# Side-chain substitutions in a minibinder against DsrE

The target is the bacterial sulfur reduction protein DsrE.

Target sequence: MAGKFCVSITNSQKDPDKVTVGFVVANAALGSEKDTMVFLSTDGVWAAVPGEAEKLNVGEPFAPLKDLMDKFVAGGGKILVCNPCLRFRKINPEKLIPGAVAAGGAALVEFLADGTPCISY

Starting binder sequence: SMADDEREFQVFLRRFRRMMREIMEPLRRKLEEEGKKRGIAEEALANFDRISSNMLANMIKDARPELRKARRRGMTGDDFFEDQFGDFSS

Every structure and outcome here reflects a computed prediction of the interface, not a laboratory measurement.

(1) Checked in silico, changing binder arginine 38 to tyrosine and glutamate 43 to serine looks like a downgrade from the starting design, our first baseline. Arg38 forms a salt bridge with target Asp114, and Glu43 rests against target Gly115. Tyrosine cannot supply that positive charge, which may explain the loss, but the candidate has no reliably modelled placement to inspect. The baseline stays.

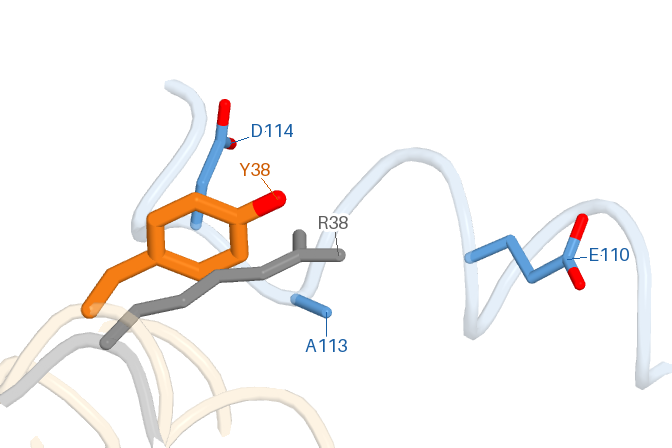
Arginine 38 to tyrosine near target Glu110, Ala113 and Asp114, with the old side chain gray, the new one orange and target residues blue. Here and below, any dashes link polar atoms that lie close in one sampled model; the discussion ignores those that don't recur across predictions.

(2) The verdict on binder isoleucine 40 to lysine is greatly improved predicted binding. Isoleucine lies against target Asp114, while lysine reaches both Asp114 and Gly115. A flexible, positive side chain plausibly suits this acidic loop better than a hydrophobic one, although Lys40 forms no modelled salt bridge. Elsewhere, binder Arg38 gains a salt bridge to target Glu110, and binder Asn47 and Ile51 pick up target Cys118 and Ser8, respectively. This candidate becomes the baseline.

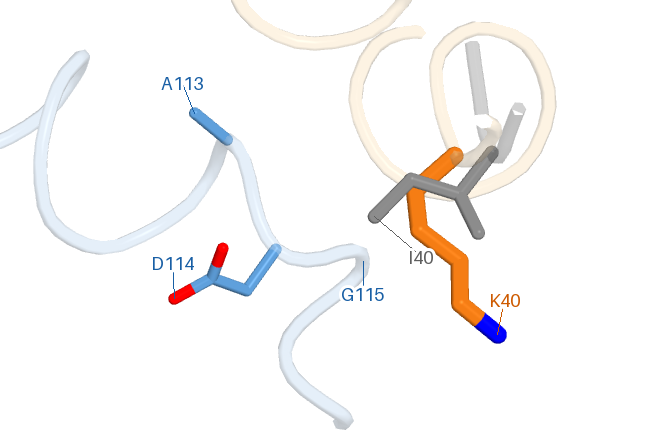
Isoleucine 40 to lysine, with target Ala113, Asp114 and Gly115.

(3) Put simply, changing binder glycine 35 to isoleucine and glutamate 66 to isoleucine is predicted to make it stick far less tightly. Position 35 still only grazes target Ala113, and position 66 still meets target Phe88, so the local contacts explain little. Others shift in both directions, including a loss between binder Leu31 and target Leu112. Neither substitution can be blamed alone, and neither is kept.

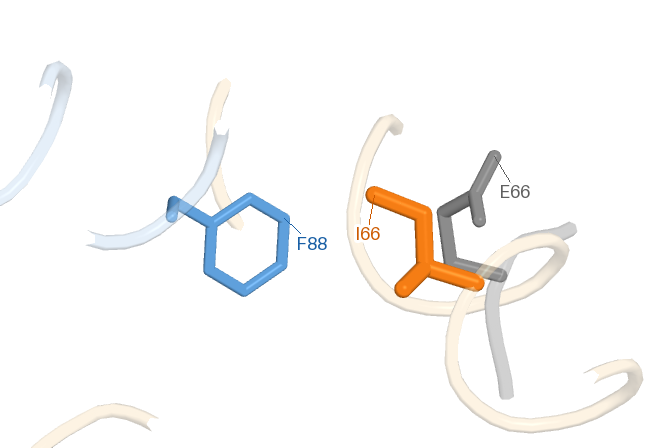
Glutamate 66 to isoleucine beside target Phe88.

(4) In silico, binder leucine 27 to histidine looks like a wash. Histidine retains leucine's contacts with target Gly105 and Val109 and adds Ala106 on the same helix. This spot seems to tolerate a more polar ring, but an extra contact need not bring a benefit. The baseline keeps Leu27.

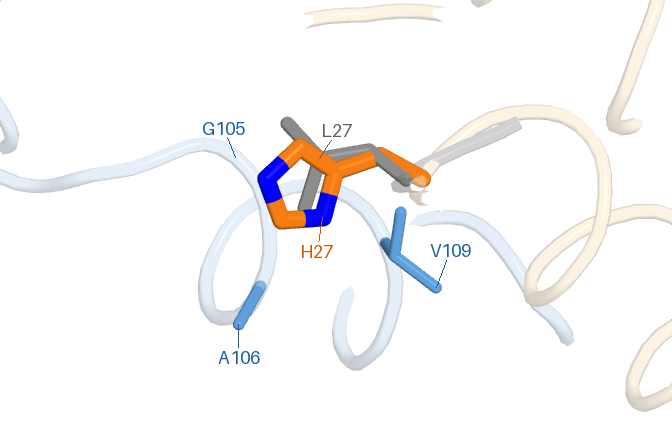
Leucine 27 to histidine, with target Gly105, Ala106 and Val109.

(5) For binder lysine 30 to alanine with leucine 31 to phenylalanine, the computed verdict is sharply reduced binding. In the baseline, Lys30 leans on target Val109, and Leu31 nestles among target Val109, Leu112 and Ala113. Alanine shortens one side chain while phenylalanine may crowd the hydrophobic patch, though this is conjecture because the candidate cannot be placed with confidence. Both are dropped.

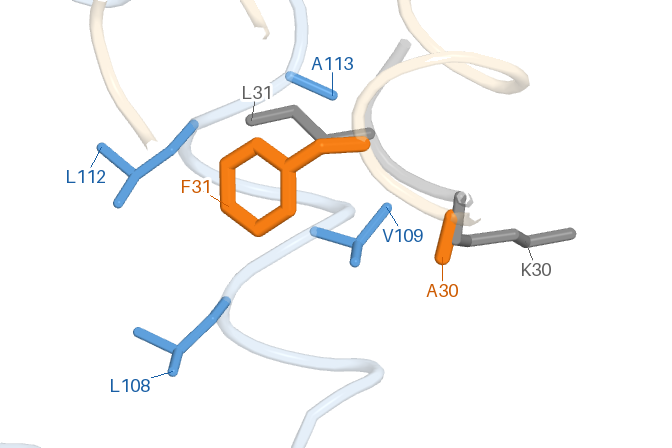
Leucine 31 to phenylalanine and lysine 30 to alanine, with target Leu108, Val109, Leu112 and Ala113.

(6) Changing leucine 31 to methionine and arginine 50 to threonine is expected to make the binder hold less tightly. Met31 touches the same target residues as leucine. Thr50, however, loses arginine's hydrogen bond to target Ser120 and scarcely reaches it. Binder Phe48 also parts from target Leu112. Either substitution could be responsible, and the baseline stands.

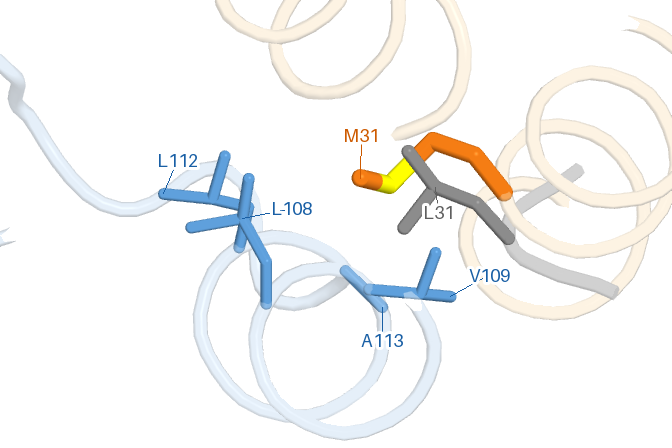
Leucine 31 to methionine, with target Leu108, Val109, Leu112 and Ala113.

(7) Checked alone in silico, binder leucine 31 to methionine looks like a downgrade. Contacts with target Val109, Leu112 and Ala113 persist, but binder Arg38 loses its salt bridge to target Glu110, and binder Asn47 leaves target Cys118. Hydrophobicity alone seems insufficient here: leucine's compact, branched shape may seat the helix better than a longer or bulkier side chain. Leu31 stays.

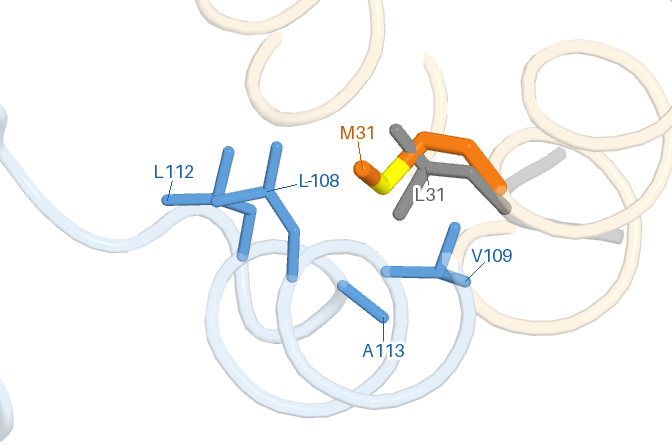
Leucine 31 to methionine as a single substitution, beside target Leu108, Val109, Leu112 and Ala113.

(8) The verdict on binder glycine 35 to alanine with asparagine 58 to glycine is improved predicted binding. Alanine's methyl group turns a glancing touch on target Ala113 into real packing, and alanine generally favors helices more than glycine does. Gly58 gives up most of asparagine's contact with target Thr42, while neighboring binder Met59 gains target Phe88. The contributions cannot be separated, and both substitutions enter the baseline.

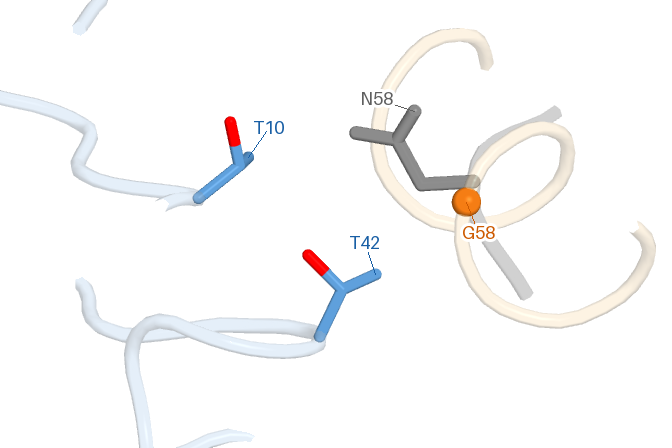
Asparagine 58 to glycine, with target Thr10 and Thr42.

(9) Put simply, changing phenylalanine 12 to tyrosine, lysine 30 to arginine and glutamate 34 to leucine makes the modelled binder stick more tightly. Tyr12 brushes target Phe88, where phenylalanine had no consistent contact. Arg30 settles more fully onto target Val109 and forms a salt bridge with Glu110. Leu34 covers target Ala113, which glutamate hardly reached. These last two substitutions appear to match a target helix with both hydrophobic and acidic surface, but none of the three is tested alone. All are carried forward.

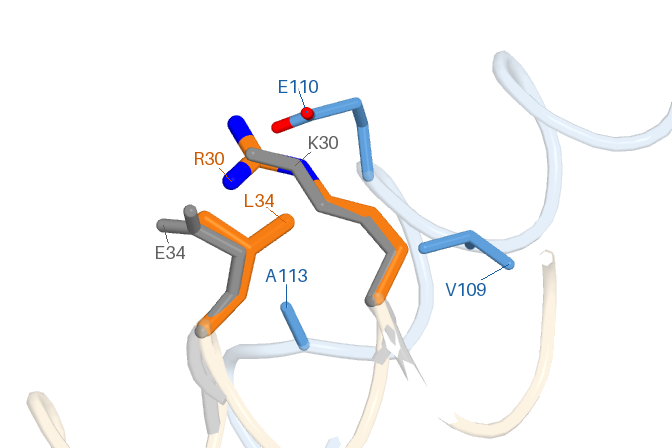
Glutamate 34 to leucine and lysine 30 to arginine, with target Val109, Glu110 and Ala113.

(10) Evaluated in silico, binder methionine 55 to histidine looks like a major downgrade. Methionine fits among target Ser41, Thr42, Cys82 and Cys85, whereas histidine retains only Ser41. A flexible, nonpolar chain probably fills this space in a way that a rigid, polar ring cannot. The baseline keeps Met55.

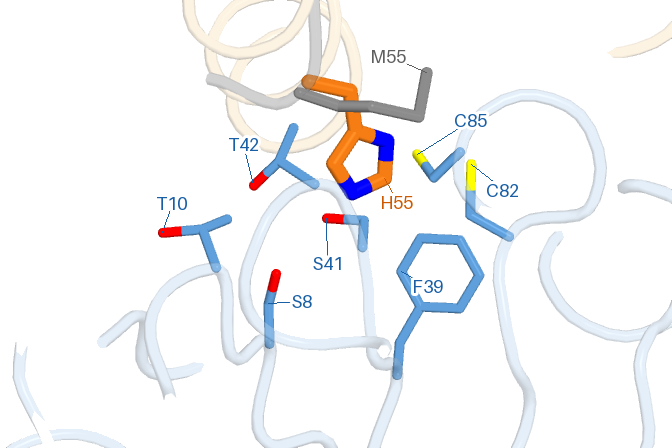
Methionine 55 to histidine, with target residues including Phe39, Ser41, Thr42, Cys82 and Cys85.

(11) The computed verdict on binder arginine 50 to threonine with glutamine 84 to phenylalanine is much weaker binding. Arg50 hydrogen-bonds to target Ser120 and the backbone of Cys118, and the shorter threonine loses both bonds. Phe84 lies against target Phe88, as glutamine did. Binder Met55 also loses target Cys82 and Cys85, suggesting a wider disturbance that either substitution could cause. Neither is kept.

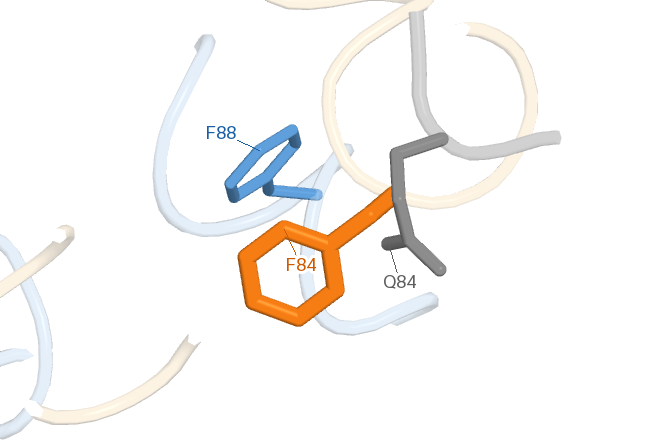
Glutamine 84 to phenylalanine beside target Phe88, with the old binder laid onto the new pose.

(12) Changing leucine 31 to tryptophan, glycine 58 to serine and aspartate 83 to tyrosine is predicted to loosen the binder's hold greatly. No trustworthy arrangement of the complex emerges, so we can reason only from the old contacts. Tryptophan may be too large for leucine's place among target Val109, Leu112 and Ala113, and tyrosine cannot reproduce the salt bridge from Asp83 to target Lys90. Gly58 only skims target Thr42, leaving serine's effect unclear. The baseline is unchanged.

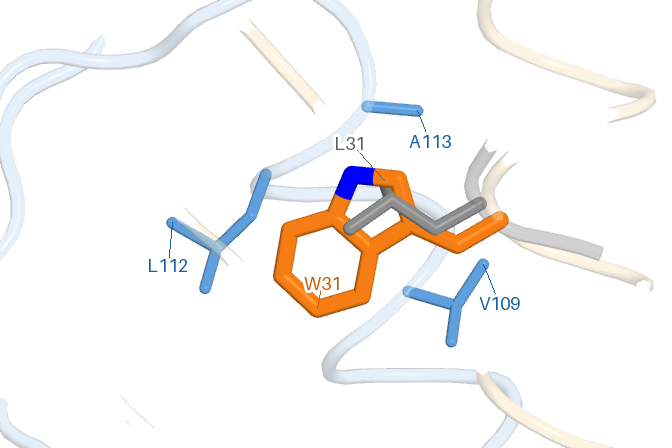
Leucine 31 to tryptophan, with target Val109, Leu112 and Ala113.

(13) Checked in silico, binder methionine 59 to tryptophan with phenylalanine 88 to glutamate looks like a steep downgrade. Trp59 keeps methionine's contacts with target Pro84, Cys85 and Phe88. The binder's own Phe88 spans target Asn83, Pro84 and Arg87, but glutamate retains only Arg87, now with a salt bridge. That charge pair may not repay the lost aromatic packing, or tryptophan's bulk may shift the fit. Both are discarded.

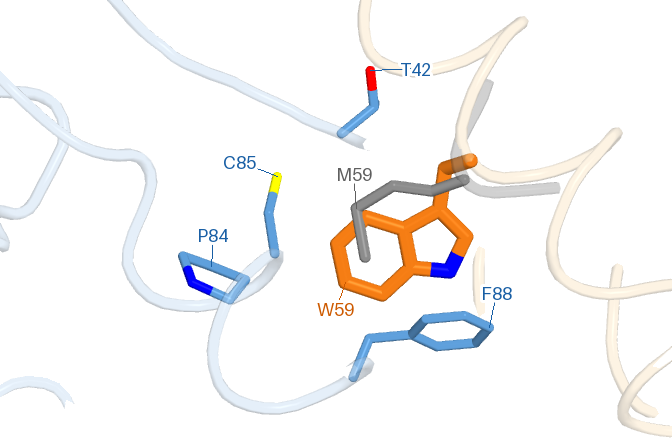
Methionine 59 to tryptophan, with target Thr42, Pro84, Cys85 and Phe88.

(14) The verdict on binder tyrosine 12 to glutamate is greatly reduced predicted binding. Losing tyrosine's faint touch on target Phe88 hardly explains so large an effect. However, binder Met20 also leaves target Pro84, and binder Arg50 loses its hydrogen bonds to target Cys118 and Ser120. An aromatic ring here may help arrange the binder's own helices. Tyr12 stays.

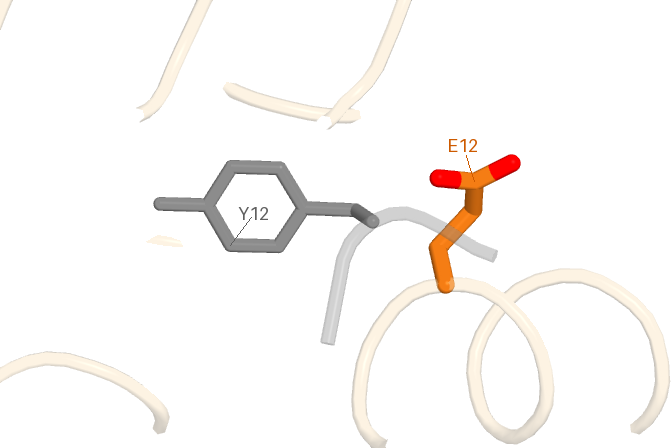
Tyrosine 12 to glutamate, with the old binder laid onto the new pose.

(15) In short, changing asparagine 47 to glutamate and isoleucine 51 to phenylalanine is expected to make the binder stick less tightly. Glu47 stays against target Cys118 but lacks asparagine's hydrogen bond to the Thr116 backbone. Phe51 keeps target Ser8 and Cys118 and trades Phe39 for Cys6, Leu108 and Leu112. Binder Arg50 also loses its bond to the target backbone, so the broader packing may come at the expense of polar contacts. The baseline stands.

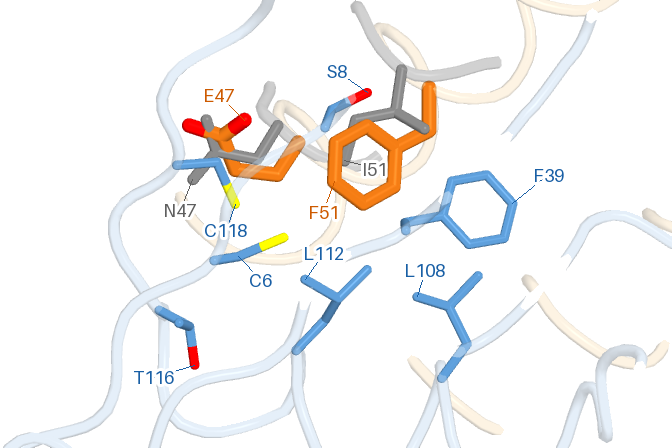
Isoleucine 51 to phenylalanine and asparagine 47 to glutamate, with target Cys6, Ser8, Phe39, Leu108, Leu112, Thr116 and Cys118.

(16) In silico, changing binder alanine 44 to glycine, phenylalanine 48 to serine and aspartate 87 to alanine looks like a downgrade. Position 44 remains marginal near target Leu112 and Gly115, as does position 87 near target Arg87. The clearest difference is that small, polar Ser48 scarcely reaches target Leu112, which phenylalanine covered. That loss is a plausible cause, though glycine may also loosen the helix. None is kept.

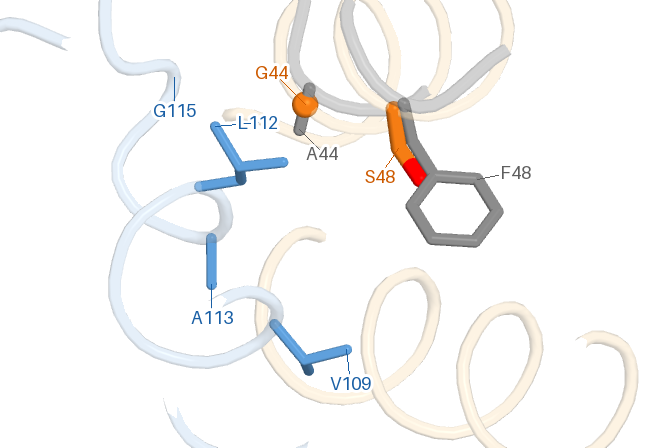
Alanine 44 to glycine and phenylalanine 48 to serine, with target Val109, Leu112, Ala113 and Gly115.

The best design overall is candidate 9, which differs from the start by Tyr12, Arg30, Leu34, Ala35, Lys40 and Gly58. It is predicted to bind far better than the starting design, and its interface is modelled with confidence.

Final binder sequence: SMADDEREFQVYLRRFRRMMREIMEPLRRRLEELAKKRGKAEEALANFDRISSNMLAGMIKDARPELRKARRRGMTGDDFFEDQFGDFSS

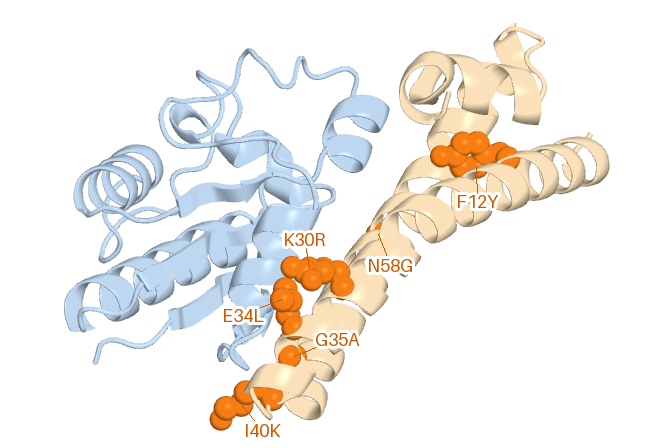
The whole final complex, with the target pale blue, the binder pale orange and side chains that differ from the start as orange spheres.

Against target Val109, Leu112 and Ala113, the predictions favor close-fitting hydrophobic binder residues: Leu31 most clearly, accompanied by Leu34, Ala35 and Phe48. Around target Glu110 and Asp114, they favor positive charge, supplied by binder Arg30, Arg38 and Lys40. Along target Thr116 to Ser120, they favor hydrogen bonds from binder Asn47 and Arg50, with Ile51 packed alongside.

Around target Cys82 to Phe88, the favored binder offers flexible, nonpolar Met55 and Met59 and aromatic Phe80, Phe85 and Phe88. Its Asp62 pairs with target Lys14 and Arg89, and its Asp83 with target Lys90. Single substitutions argue against methionine at binder position 31, histidine at 55 and glutamate at 12. Combined substitutions suggest, less directly, avoiding aromatic bulk at 31, short side chains at 48 and 50, and loss of charge at 38 or 83.